# Fitting a minibinder to a mixed polar and hydrophobic surface

The site posed a familiar chemical problem: hydrophobic side chains lay beside charged residues and loop backbone, so a binder had to cover the greasy parts without leaving polar groups unpaired. The target was a putative gamma-glutamylcyclotransferase from Selaginella moellendorffii, and the binder was a 66-residue protein with three helices.

Target sequence: MANGNVFVYGTLLADEIVRILIKRVPSSCDAVLADYHRFSVRNRVYPGATYRKGDRIKGKKVLLDLTHEELQVMDDFEGEEYKRLTVEPCLLDQSITLTAFVYVWGDPEDKDLFGSWDYEVKLFRIFVSFFLRSSFQEWRSNDLERYEAMCEEYMDTGINVT

Starting binder: SDDDDEEDKRDRKALKAFFLATQKAINYEENGGDPEILEKLQSIAGELYEYLVSKYPGIAKLFPNF

Modelled complex:
Amino acid sequence: MANGNVFVYGTLLADEIVRILIKRVPSSCDAVLADYHRFSVRNRVYPGATYRKGDRIKGKKVLLDLTHEELQVMDDFEGEEYKRLTVEPCLLDQSITLTAFVYVWGDPEDKDLFGSWDYEVKLFRIFVSFFLRSSFQEWRSNDLERYEAMCEEYMDTGINVT
Amino acid sequence: SDDDDEEDKRDRKALKAFFLATQKAINYEENGGDPEILEKLQSIAGELYEYLVSKYPGIAKLFPNF
């Protein structure tokens, strides 16, 4: 099975997230993707890109040489809200393009797409929401099975349904 | 190995659940929802964060210091 490259523009920009998913941080190159725009998505902390002629997603990167198995992990993580497409991002030196995958928002006409997504602002908001609202540290748990049940409960409650 | 694969799947599920719980808490707060439900969502997200950061300390770098 052929390895693939992935242009990333959202949470997968964080090496720490990628390491959790595929247990390594692939080599990467800074890149620009022409004719796409990175939207904020209503009721989501993560972005959605879709085709917008004339726009660019710049200052992001291509992860290099992901295996078929690693791509399947990425597919599962992105889930049904995204589609994987083939694109040709331009490396920042602008002399080279390469073939890569990108995860775009599944419905390009979705009314929930708006504005532009700002990576640093959205992560800051997650942090503030945790540390200003409650003392979640008061209850400390080493019960991994309890964590798993909580995860499954919230995954099953259809967070995607709202 | 099979044990490592199951542990990896659990970690990926925890990461996804952390983002979804956080998302739901933010949405609930902005819509003026029941404070008890908001606090539960924040508690679940916090426990997922503590699990993830205990195993993957680098994830703490995603939250800026103040």
């Amino acid at each position: 099975m052929a390895n693939g490259n992935v242009f990333v523009y959202g949470t997968l920009l964080a090496d720490e997230i990628v390491r959790i998913l595929i247990k390594r941080v692939p080599s990467s190159c800074d890149a620009v993707l022409a004719d796409y725009h990175r939207f904020s998505v209503r009721n989501r902390v993560y972005p959605g890109a879709t085709y917008r002629k004339g726009d660019r997603i710049k200052g992001k990167k291509v992860l290099l040489d992901l295996t078929h198995e690693e791509l399947q992990v990425m597919d599962d993580f992105e889930g049904e809200e995204y589609k994987r497409l083939t694109v040709e991002p331009c490396l920042l030196d602008q002399s080279i393009t390469l073939t890569a995958f990108v995860y775009v928002w599944g419905d390009p006409e979705d009314k929930d797409l708006f504005g532009s997504w700002d990576y640093e602002v959205k992560l800051f908001r997650i942090f503030v929401s945790f540390f200003l609202r409650s003392s979640f540290q008061e209850w400390r748990s080493n019960d991994l099975e309890r964590y798993e049940a909580m995860c499954e409960e919230y995954m099953d409650t259809g967070i995607n349904v709202t | 190995s099979d044990d490592d694969d199951e542990e990896d799947k659990r970690d990926r599920k925890a990461l996804k659940a952390f983002f979804l719980a956080t998302q739901k808490a933010i949405n609930y707060e902005e819509n003026g929802g029941d404070p008890e439900i908001l606090e539960k969502l924040q508690s679940i997200a916090g426990e997922l964060y503590e699990y993830l950061v205990s195993k993957y300390p680098g994830i703490a770098k995603l939250f800026p210091n103040f």

Every structure and every change in binding came from computation, not measurement. Each mutant was made from the working design, the best binder so far, and its swaps were carried forward only if it did better.

## The second helix and its neighbours on the first

When p.Ile44Val went into the binder, predicted affinity held. Ile44, on helix 2, had rested against target Met150 and Tyr154, whereas the shorter valine only grazed Met150. The binder also shifted and gave up contacts with target Ser129 and Phe130, at no evident cost.

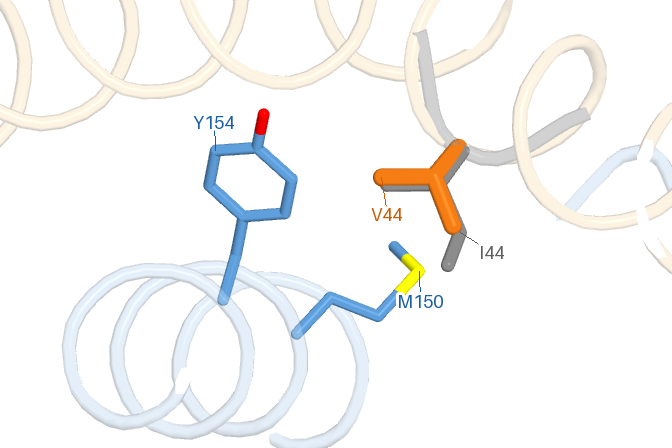
The p.Ile44Val swap, with the old side chain gray, the new one orange, and target Met150 and Tyr154 blue. These views use one predicted model apiece and draw its polar contacts as dashes; the text goes by what most predictions agree on, which may be fewer bonds.

With p.Asp8Tyr + p.Glu30Asp, what we saw was looser predicted binding. Tyr8 lay against target Ile20 and Lys23 but could not replace aspartate's salt bridge to that lysine. Binder Asp11 also lost its bridge there, although Asp5 gained one. Asp30 still paired with target Arg125. Disturbed charge pairing was a plausible cause, but neither swap was tested alone.

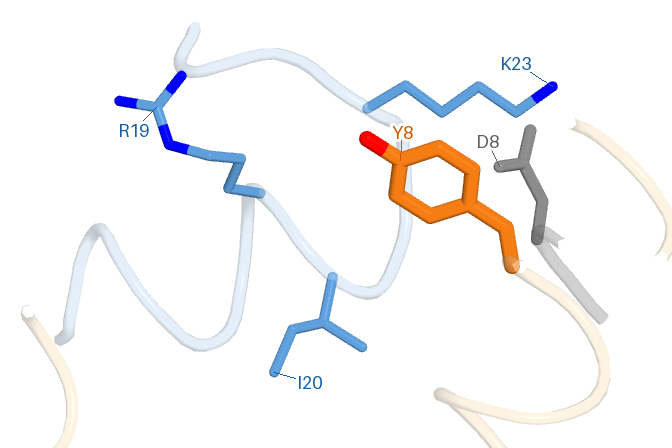
The p.Asp8Tyr swap beside target Arg19, Ile20 and Lys23.

Consider p.Gln23Phe + p.Glu47Ala. Relative to the working design, computed affinity was greatly lowered, and the binder could not be placed reliably. Binder Gln23 had hydrogen-bonded to the backbone of target Asn43 and Val45, while Glu47 had leaned on target Trp139 and Tyr147. Phenylalanine lacked the amide and alanine the reach, so either could have been responsible.

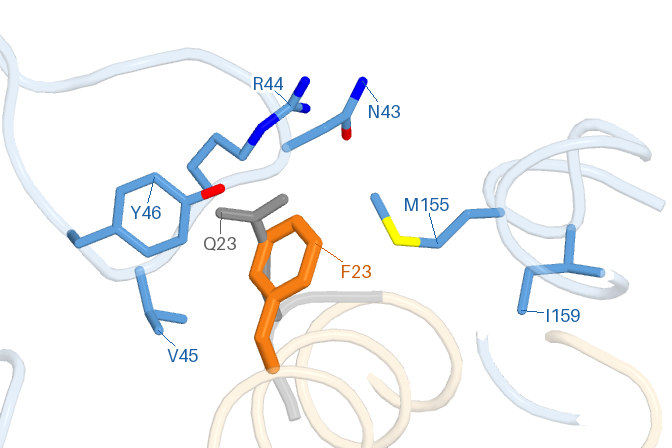
The p.Gln23Phe swap with target Asn43 through Tyr46, Met155 and Ile159.

Taken alone, p.Leu41Val was expected to bind about as tightly as the working design. Valine lost leucine's contact with target Tyr154, and a few other contacts lapsed. The backbone of binder Ala21 gained a hydrogen bond to that tyrosine, perhaps compensating.

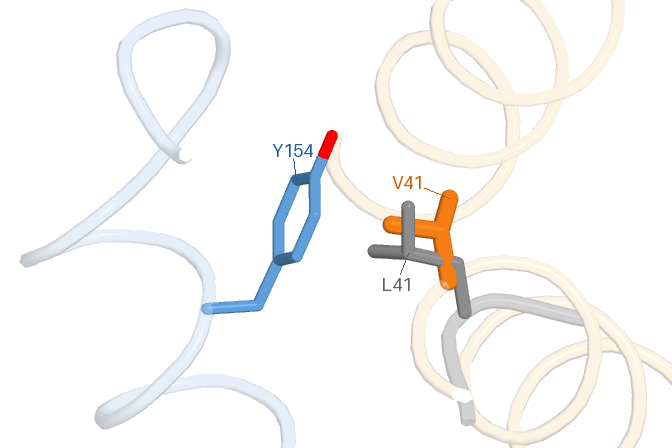
The p.Leu41Val swap beside target Tyr154.

Predicted binding after p.Asp8Phe + p.Ile44Val was far worse than that of the working design, with no dependable bound arrangement. Because Val44 had been tolerated alone, suspicion fell on Phe8, which could not form a salt bridge with target Lys23, or on the combination.

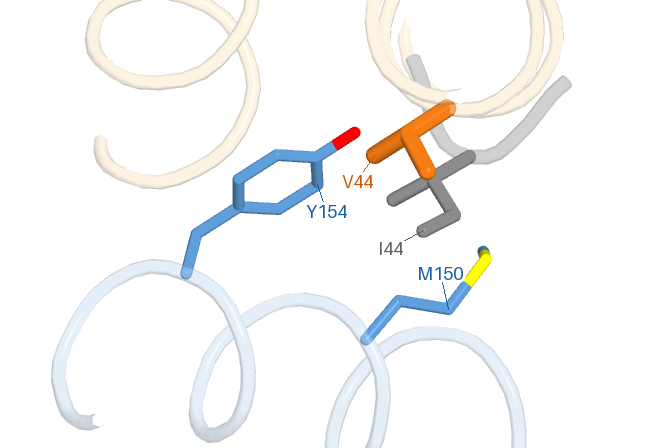
The p.Ile44Val swap of this pair, with target Met150 and Tyr154.

When p.Leu48Ile was introduced, modelled affinity stayed level. Leucine had only brushed target Tyr147 and Cys151, and isoleucine still brushed Tyr147, so there was probably little to lose. A new salt bridge from binder Glu50 to target Arg140 brought no clear benefit.

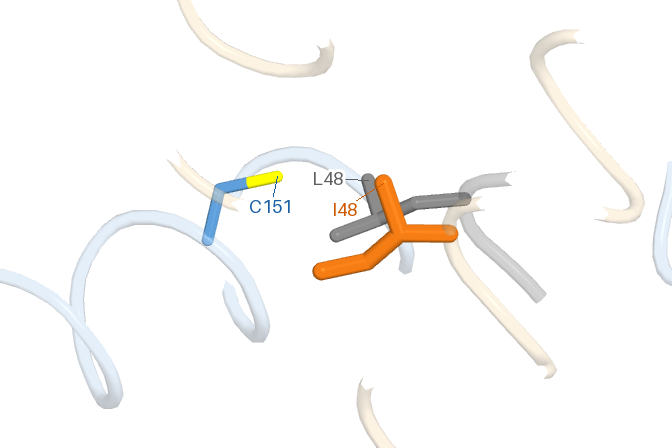
The p.Leu48Ile swap near target Cys151.

## Along the first helix

With p.Lys13Gly, the prediction showed steady binding. Lysine's salt bridge to target Glu152 disappeared, and glycine scarcely reached target Leu144. Water competes well for exposed charges, which may explain why this bridge seemed dispensable.

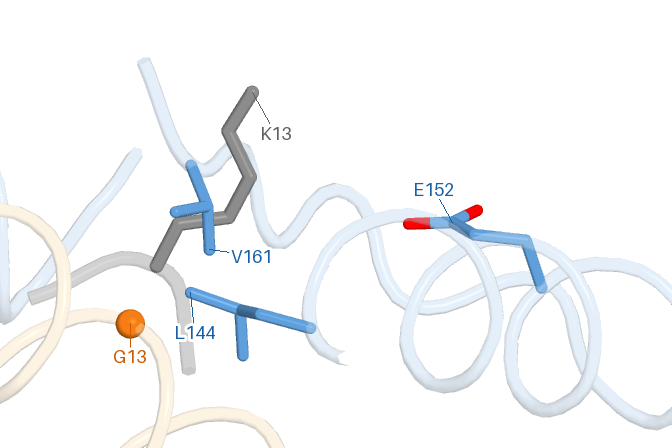
The p.Lys13Gly swap with target Leu144, Glu152 and Val161.

Now consider p.Gln23Ile. Predicted affinity was sharply lowered, and no trustworthy pose emerged. This time position 23 changed alone. Glutamine had nestled against the target loop from Asn43 to Val45 and bonded to its backbone. Branched, nonpolar isoleucine presumably left those groups without a partner.

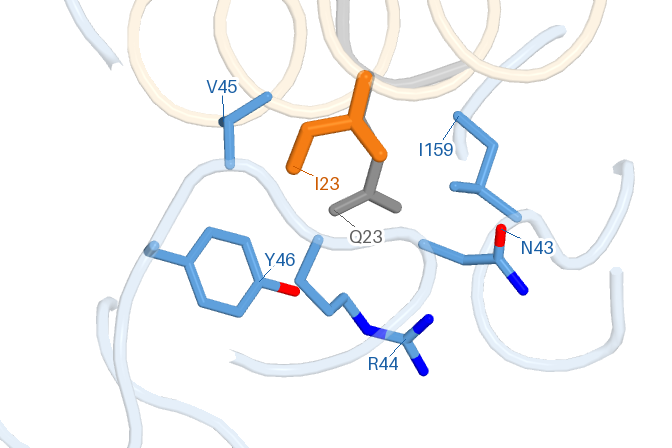
The p.Gln23Ile mutant laid onto the earlier pose, with target Asn43 through Tyr46 and Ile159.

On its own, p.Glu29Lys was predicted to bind more tightly, and it became the working design. Glutamate's salt bridge with target Arg133 gave way to lysine lying against target Leu132. The binder shifted, and its Gln23 traded its bonds to the loop backbone for one to target Tyr46. The gain may have come from this repositioning, since the local contacts did not explain it.

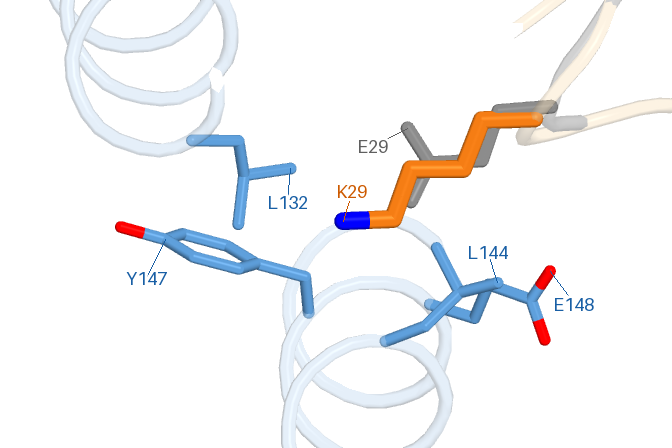
The p.Glu29Lys swap, old binder laid onto the new pose, with target Leu132, Leu144, Tyr147 and Glu148.

Computed binding after p.Leu15Phe was far worse, leaving the binder's placement uncertain. Leu15 had sat among target Ile17, Ile20, Leu21 and Phe77. Phenylalanine was also hydrophobic, so the likely trouble was fitting a larger, rigid ring into that pocket.

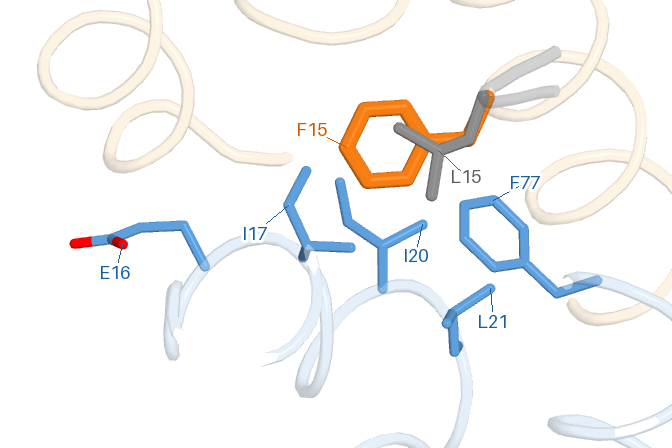
The p.Leu15Phe mutant laid onto the earlier pose, with target Glu16, Ile17, Ile20, Leu21 and Phe77.

## The rim of the interface

When p.Gly46Asp + p.Lys61Ile went in, predicted affinity fell steeply. Gly46 had skimmed target Phe130, and aspartate skimmed both it and Arg133. Ile61 lost lysine's faint contact with target Glu16. The pose moved, and binder Gln23 lost its hydrogen bond to target Tyr46. Such light contacts did not reveal which swap mattered.

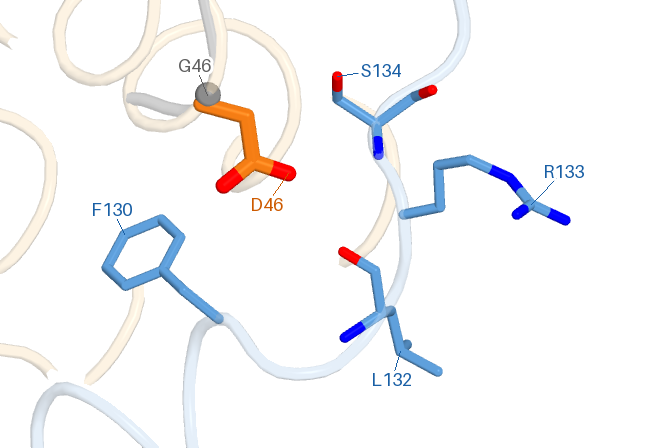
The p.Gly46Asp swap, old binder laid onto the new pose, with target Phe130 and Leu132 through Ser134.

With p.Lys29Met + p.Glu39Asp, we saw essentially unchanged modelled binding. Methionine let go of target Leu132, and position 39 had no lasting contact before or after. As the pose shifted, binder Leu20 met target Met155 and binder Leu41 met target Tyr154. This hinted that the earlier gain owed more to removing glutamate than to adding lysine, though Lys29 stayed.

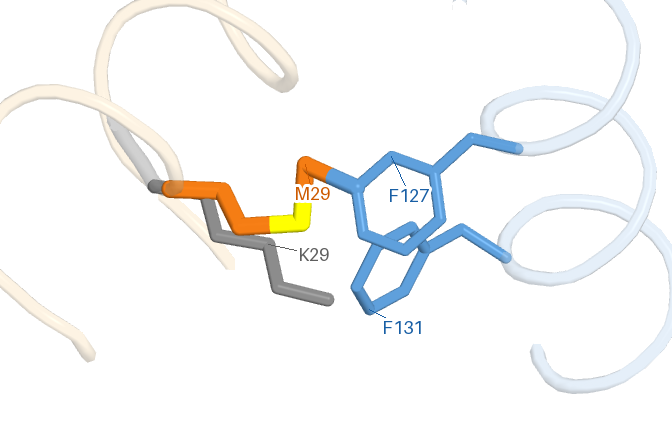
The p.Lys29Met swap, old binder laid onto the new pose, with target Phe127 and Phe131.

Take p.Glu39Tyr. Expected affinity was neither raised nor lowered. Like glutamate, tyrosine found no steady partner, suggesting that the position lay outside the interface. The binder settled differently against target Tyr154 and Met155, without net benefit.

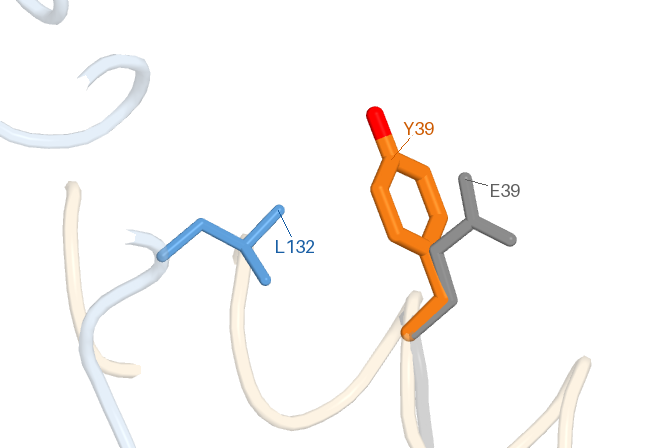
The p.Glu39Tyr swap, old binder laid onto the new pose, with target Leu132.

## The hydrophobic face and the target's polar loop

Taken as a pair, p.Phe19Leu + p.Asn27Ile were predicted to tighten binding, and both joined the working design. Phe19 had touched target Thr11, Ile17 and Phe77, and leucine kept only Phe77. Ile27 stayed against target Asn43 without asparagine's bond to its backbone. In the shifted pose, binder Gln23 exchanged its bond to target Tyr46 for one to the Val45 backbone, and binder Glu47 met target Tyr147. Better overall seating may have outweighed the local losses, but neither swap could be credited separately.

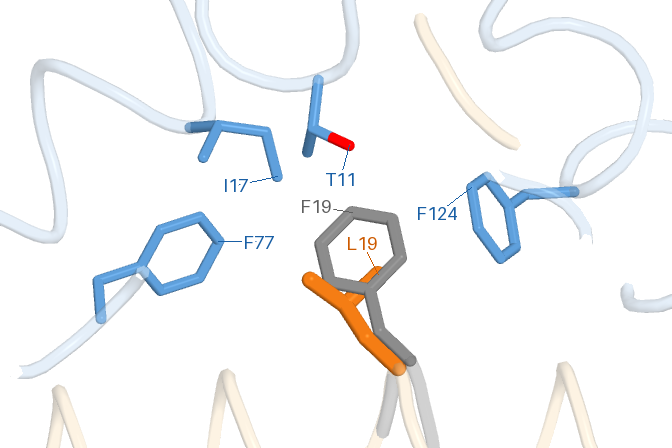
The p.Phe19Leu swap, old binder laid onto the new pose, with target Thr11, Ile17, Phe77 and Phe124.

Modelled binding after p.Ile26Val + p.Leu62Glu was much worse than that of the working design. Position 26 left target Val45 and Phe127 for Phe130 as the binder moved. Leu62 had covered target Ala14, Glu16 and Ile17, whereas glutamate held none of them. Repulsion from Glu16 and lost hydrophobic packing at either position were all plausible causes.

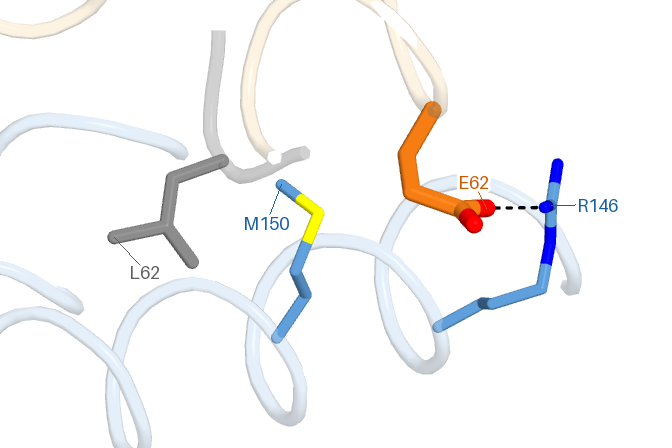
The p.Leu62Glu swap, old binder laid onto the new pose, with target Arg146 and Met150.

When p.Gln23Asn went into the binder, predicted affinity rose, and the swap was kept. Asparagine gave up contact with target Tyr46 but still lay against Arg44 and Val45 and bonded to the Val45 backbone. Shorter by one methylene, it may have presented the same amide with less crowding or less flexibility to lose.

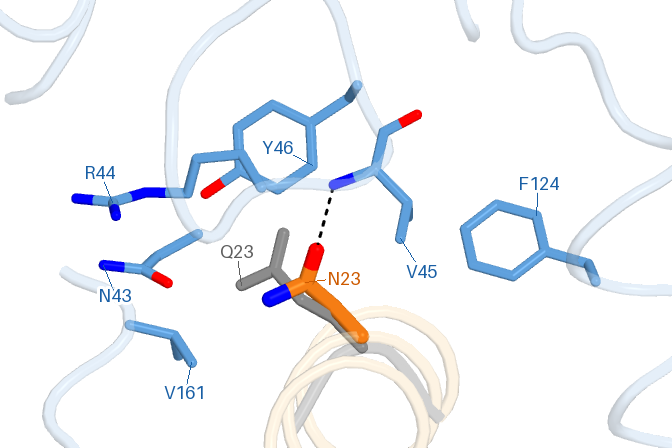
The p.Gln23Asn swap with target Asn43 through Tyr46, Phe124 and Val161.

## The whole interface

The best design carried p.Phe19Leu + p.Gln23Asn + p.Asn27Ile + p.Glu29Lys. It was predicted to bind far better than the starting binder, with a confidently modelled interface.

Final binder: SDDDDEEDKRDRKALKAFLLATNKAIIYKENGGDPEILEKLQSIAGELYEYLVSKYPGIAKLFPNF

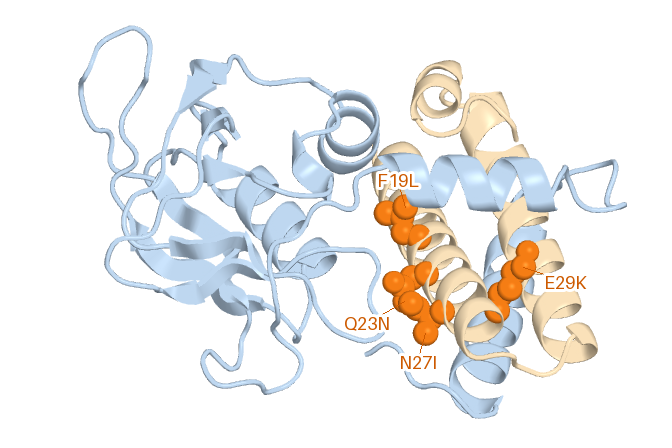
The final complex, with the target pale blue, the binder pale orange, and side chains that differ from the start as orange spheres.

What did this target want? Most clearly, the predictions favored leucine at binder position 15, in the pocket around target Ile20 and Phe77, and an amide at 23, preferably asparagine, facing the backbone of target Val45. They also favored lysine over glutamate at 29, although a positive charge there did not seem essential.

Paired swaps gave less direct support for binder Leu19 together with Ile27, an acid at 8 facing target Lys23, and hydrophobic Ile26 and Leu62. Binder positions 13, 39, 41, 44 and 48 tolerated the single swaps tried.

The predictions argued against a bulky ring at 15 or a nonpolar side chain at 23 and, more tentatively, against an aromatic at 8, Val26 with Glu62, and Asp46 with Ile61. Overall, they favored side chains matched in size and polarity to their own patch of the target over simply adding contacts.